# Fitting a minibinder to a Hymenobacter peptidyl-prolyl cis-trans isomerase

This site on a Hymenobacter peptidyl-prolyl cis-trans isomerase poses a mixed chemical problem. Its strand edges offer backbone hydrogen bonds, while its nonpolar side chains lie among positively charged ones. All structures and outcomes here were computed, not measured.

Target sequence: MVFRFSSPVLASASRKAGSALLLLAPLFFAACNGSDIDIDELNAQALKRQKQVRQADSLAITKYIADSSFMASRQPSGLYIVRKVAGTGDQPRPNQVVSVVYRGTLLNNVQFDKSSIGPDGNPVPISFAIGTGRVIAGWEEGIGLMRKGEKAILLIPSELAYGPKGAGNVIPPDAPLRFDVELTNIQ

Starting binder: DEVKFDVEASKNELDNGYDEYTLKVKATKDGKTANYPFVFYKDKDDDDDYEYEFLFPFQGKLYVLTVQ

At the start, the binder's fourth strand paired with target A72 and R74, and its fifth with target V2, R4 and S6. Each candidate carried substitutions in the binder and was compared with the baseline, the best design so far.

## V to P at position 39, L to Y at position 55

In the model, V to P at position 39 with L to Y at position 55 made binding far better, and this candidate became the baseline. On strand three, P39 rested against target R83, which valine had only grazed, and binder Y41 gained target L145. On strand four, Y55 kept leucine's contacts with target T62, I65, A72 and Y80. Closer packing may have helped, but neither substitution was tested alone.

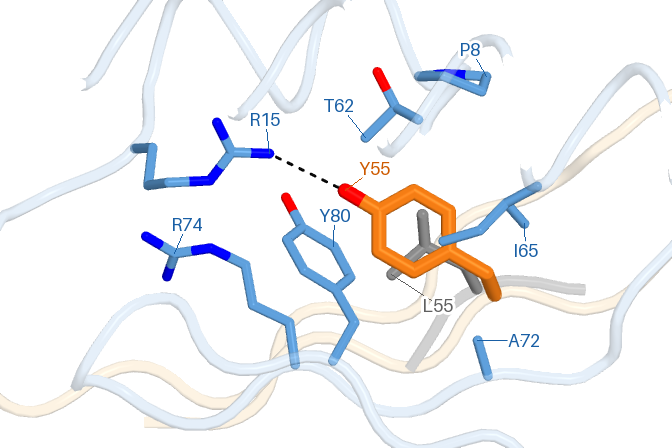
Binder Y55 (orange) replacing L55 (gray), among target residues (blue) including T62, I65, A72 and Y80. Dashes in these pictures mark polar contacts in a single prediction; the text goes by what most predictions agree on, which may be fewer bonds.

## F to L at position 54, F to M at position 56

The predicted effect of F to L at position 54 with F to M at position 56 was reduced binding. L54 still met target S73, but M56 only brushed target F5, and binder V25 lost that contact. The target's ring may prefer an aromatic neighbor, although either substitution could have been responsible.

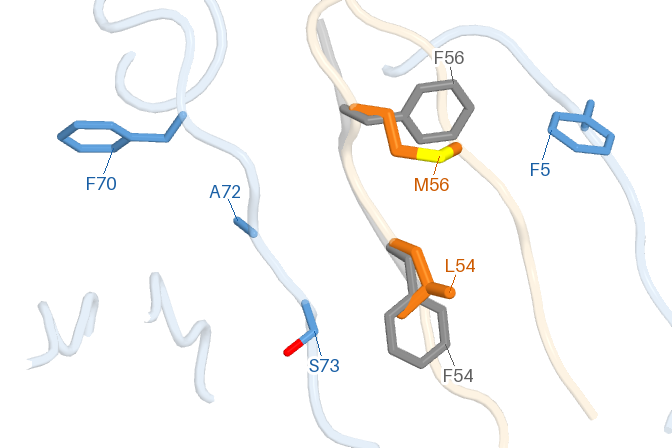
Binder L54 and M56 replacing phenylalanines, near target F5 and S73.

## L to E at position 62

With L to E at position 62, the computed interface was far worse than the baseline's. On strand five, leucine had lain against target P8, I65 and A66, whereas this candidate could not be placed reliably. Burying a carboxylate in that nonpolar patch was probably costly.

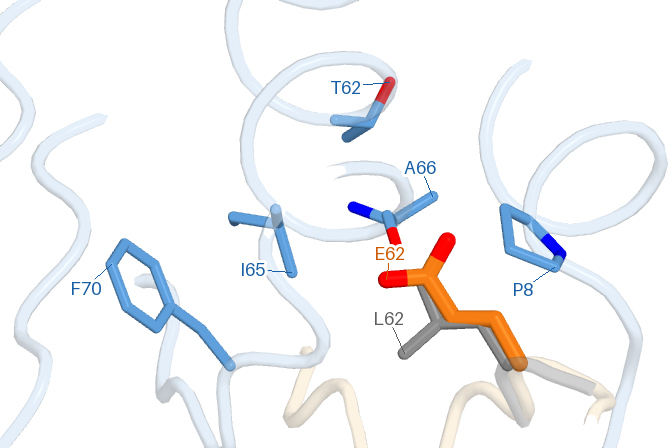
Binder E62 replacing L62, overlaid on the baseline pose near target P8, I65 and A66.

## L to N at position 62

When L to N at position 62 was introduced, predicted binding declined. Asparagine kept target P8 and A66 but lost I65, and contacts elsewhere with target L145 and M71 disappeared. A neutral amide seemed less disruptive than a charge, yet still a poor replacement for hydrocarbon.

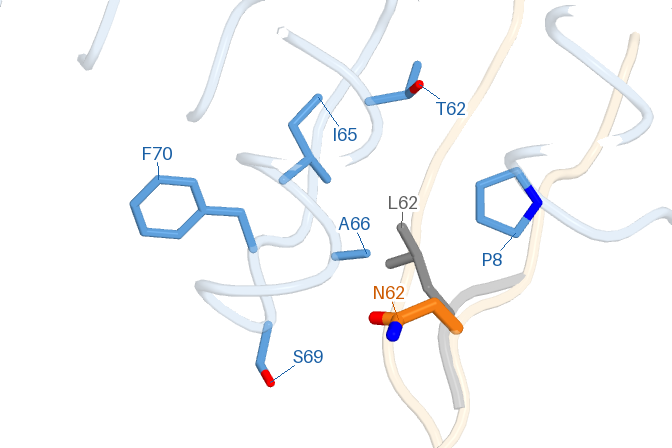
Binder N62 replacing L62, near target P8, I65 and A66.

## E to L at position 51, V to S at position 64

The candidate with E to L at position 51 and V to S at position 64 was expected to associate less readily. Loop position 51 stayed at the fringe of the interface. S64 preserved the backbone hydrogen bond to target S6, but both it and binder L62 lost target P8, which met binder K61 and Y63 instead. Lost packing, lost charge or both may have mattered.

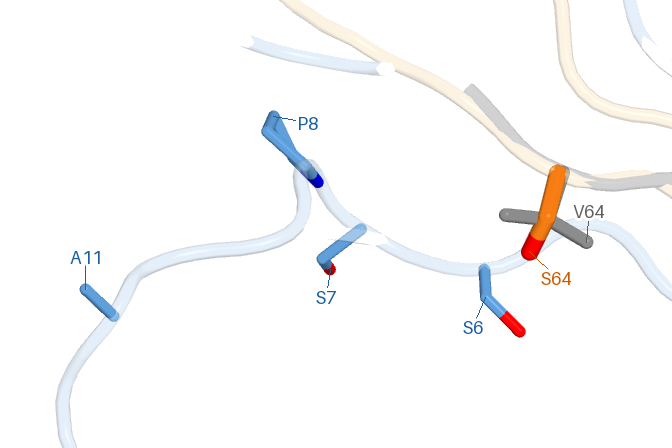
Binder S64 replacing V64, near target S6 and P8.

## E to D at position 51

In the model, E to D at position 51 appeared to weaken binding. The shorter acid gave up glancing contacts with target R4 and Q75, and binder L62 lost target P8. Since charge was conserved, reach toward the arginine may have counted.

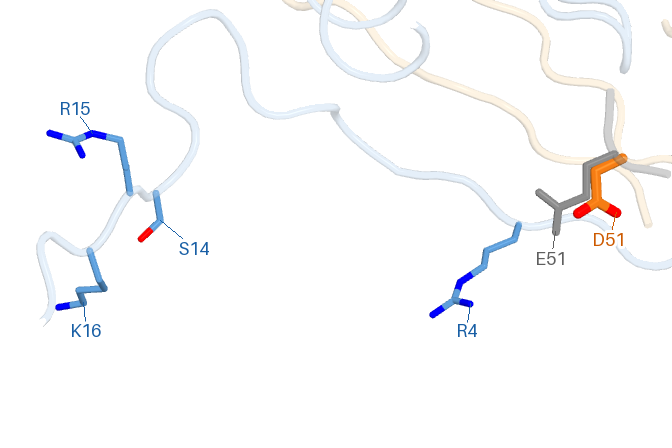
Binder D51 replacing E51, near target R4, R15 and K16.

## P to K at position 37

The predicted effect of P to K at position 37 was improved binding, and K37 joined the baseline. Both residues only skimmed target M71, while elsewhere binder D15 gained a salt bridge to target R93. Lysine restores a backbone NH that may suit strand three, but the local contacts did not explain the gain.

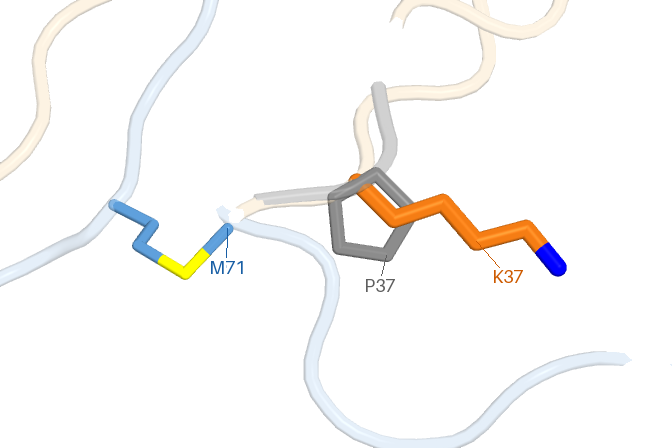
Binder K37 replacing P37, beside target M71.

## D to N at position 30

With D to N at position 30, the computed interface was about as good as before, and the baseline stood. Neither residue in this loop touched the target consistently.

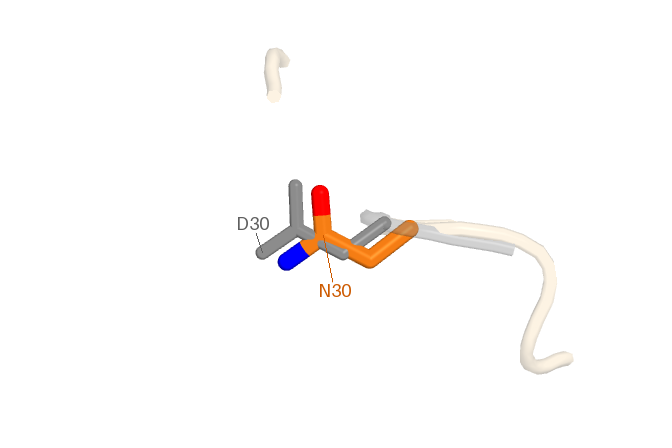
Binder N30 replacing D30, with no target residue nearby.

## L to H at position 65, V to L at position 67

When L to H at position 65 and V to L at position 67 were introduced, predicted binding declined. The binder shifted: position 65 kept target F5 but traded F3 for S6 and S7, and position 67 left target M1 and F3 for V9. New contacts, including a salt bridge from binder E53 to target R4, apparently could not compensate for the fifth strand's lost nonpolar packing.

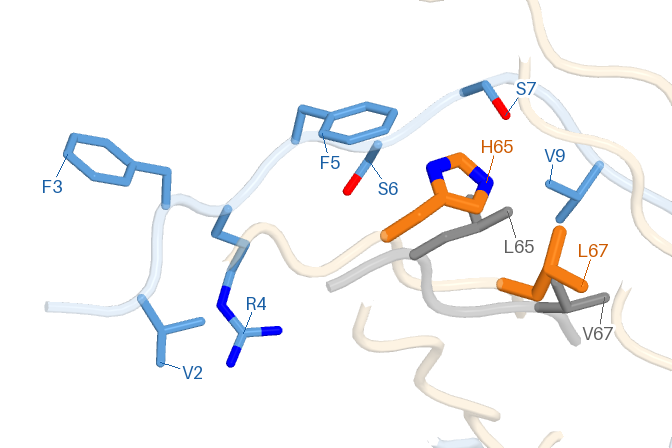
Binder H65 and L67 replacing L65 and V67, near target F3, F5 and V9.

## F to Q at position 5, A to K at 9, Y to V at 55, L to N at 65

This candidate combined F to Q at position 5, A to K at position 9, Y to V at position 55 and L to N at position 65, and was expected to associate far less readily. No dependable arrangement emerged. Binder F5 and L65 had covered target F5, Y55 had met target T62, A72 and Y80, and A9 had grazed target M1 and F3. Removing so much nonpolar surface probably hurt, though no single cause was isolated.

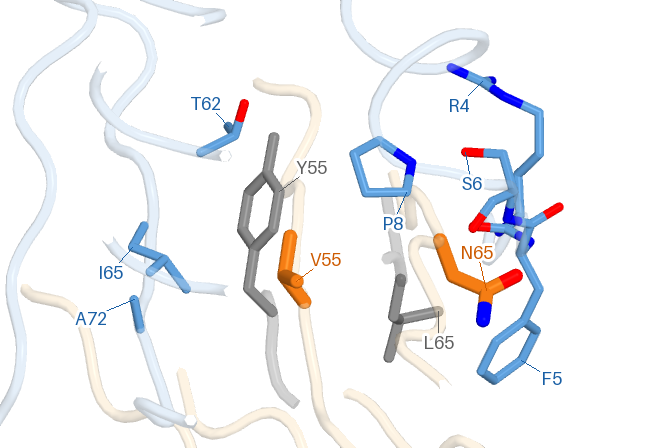
Binder V55 and N65 replacing Y55 and L65, overlaid on the baseline pose near target F5, T62 and A72.

## D to N at position 30, F to L at 40, D to A at 46, Y to E at 50

Together, D to N at position 30, F to L at position 40, D to A at position 46 and Y to E at position 50 improved modelled binding, and all four entered the baseline. L40 still touched target M1, E50 still touched target P76, and positions 30 and 46 made no lasting contact. Binder D15 lost its bridge to target R93, and binder L23 lost target F3. These contacts left the improvement unexplained.

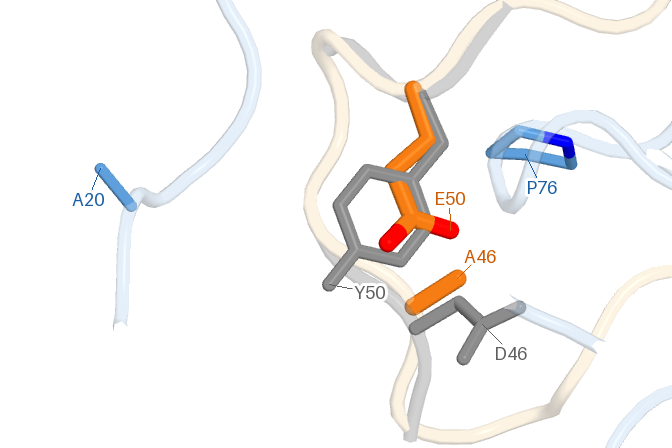
Binder E50 and A46 replacing Y50 and D46, with target A20 and P76.

## Y to Q at position 55

The predicted effect of Y to Q at position 55 was a large loss of binding. In this baseline, tyrosine lay against target P8, T62, A72 and Y80 and hydrogen-bonded to target R15. With glutamine, the binder's placement became uncertain. Because leucine had also supported a defined interface, nonpolar bulk was probably what glutamine lacked.

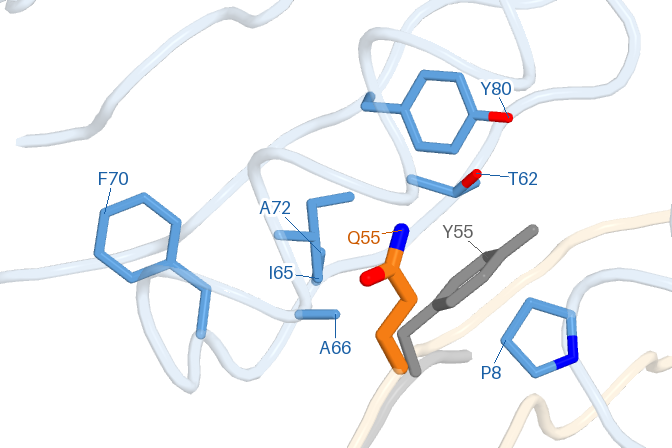
Binder Q55 replacing Y55, overlaid on the baseline pose near target P8, T62, A72 and Y80.

## L to E at position 62, on the updated baseline

With L to E at position 62, the computed interface was again far worse. Leucine still covered target P8, I65 and A66, and glutamate again left no trustworthy pose. The intervening substitutions had apparently made this patch no more tolerant of an acid.

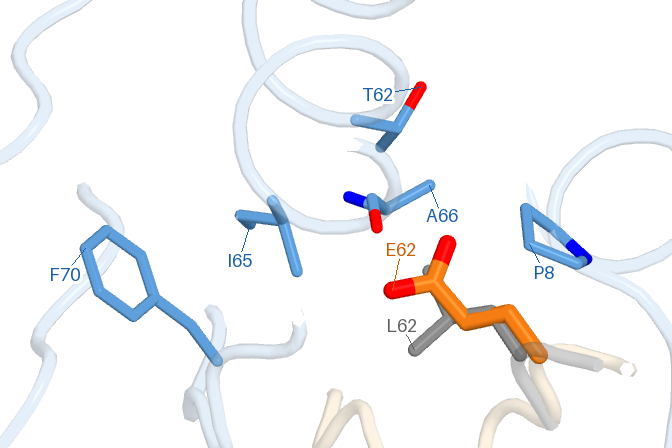
Binder E62 replacing L62, overlaid on the updated baseline near target P8, I65 and A66.

## P to E at position 39, L to E at position 65

When P to E at position 39 and L to E at position 65 were introduced, predicted binding fell sharply. P39 had met target R83 and L65 had met target F3 and F5, but this candidate found no convincing fit. An acid against two phenyl rings seemed the likelier problem, although the substitutions were not separated.

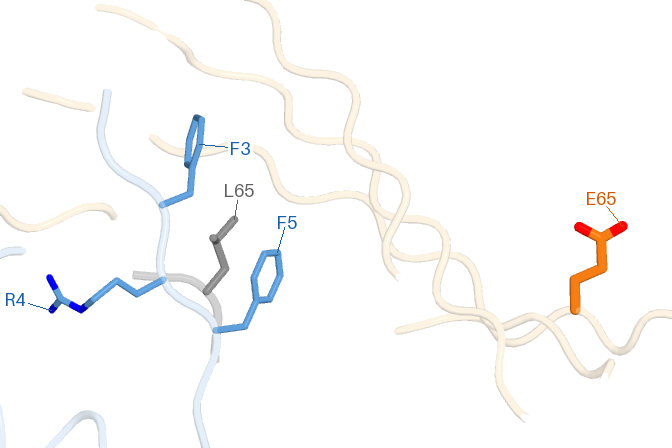
Binder E65 replacing L65, overlaid on the baseline pose near target F3, R4 and F5.

## V to T at position 3, T to D at 22, N to D at 30, V to E at 64

With V to T at position 3, T to D at position 22, N to D at position 30 and V to E at position 64, the binder was expected to associate far less readily. Only position 64 engaged the target steadily, making it the main suspect. Glutamate kept target P8 and added a hydrogen bond to target S6, but lost valine's contacts with target S7 and A11. Binder E53 and Y55 also lost their bonds to target R15.

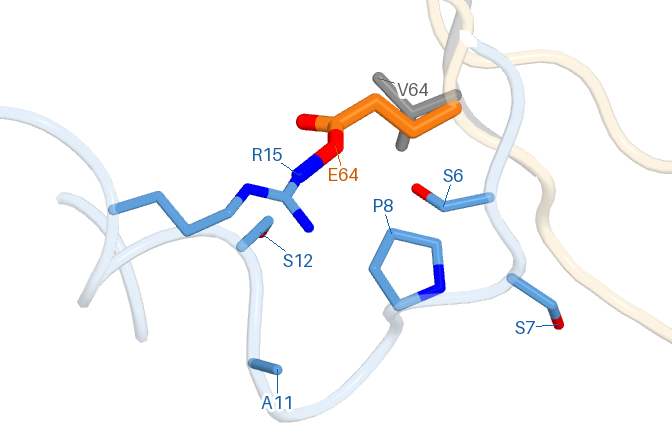
Binder E64 replacing V64, near target S6, S7, P8 and A11.

## E to F at position 50

In the model, E to F at position 50 left binding essentially unchanged, and E50 was retained. Both side chains touched target P76, suggesting a tolerant position. The bridge from binder D15 to target R93 returned without evident benefit.

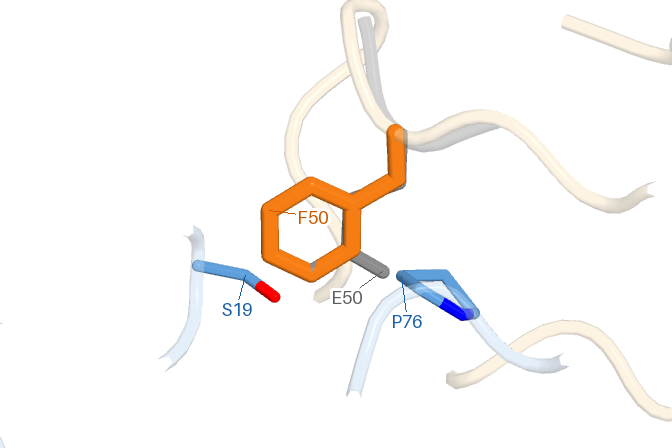
Binder F50 replacing E50, near target S19 and P76.

## The final design and what this target wants

The best design carried N30, K37, P39, L40, A46, E50 and Y55. It had a confidently modelled interface and was predicted to bind far better than the starting binder.

Final binder: DEVKFDVEASKNELDNGYDEYTLKVKATKNGKTANYKFPLYKDKDADDDEEYEFYFPFQGKLYVLTVQ

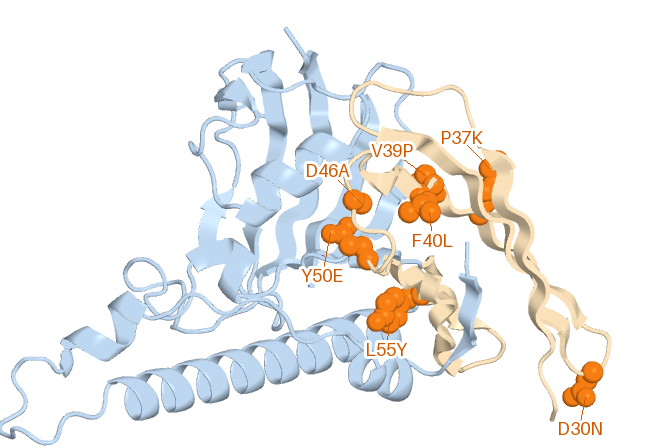
The final complex, with the target pale blue, the binder pale orange and substituted side chains as orange spheres.

The predictions favored two binder strands paired with the target's backbone and supported by nonpolar side chains. Position 55 preferred bulk, with tyrosine in the best design, and position 62 preferred leucine against target P8, I65 and A66. Binder V64 covered target P8 and A11, while binder F5, F56, L65 and V67 covered the target's M1, F3 and F5 patch, though these positions were only varied in combinations.

Around that core, the predictions favored glutamate over aspartate at position 51, which ultimately formed a salt bridge with target R4, and lysine over proline at position 37. Positions 30 and 50 tolerated the alternatives tried. The substitutions to avoid were polar or acidic ones at positions 55, 62, 64 and 65: every candidate that put such a side chain in place of the baseline's had weaker predicted binding, even when a hydrogen bond was gained.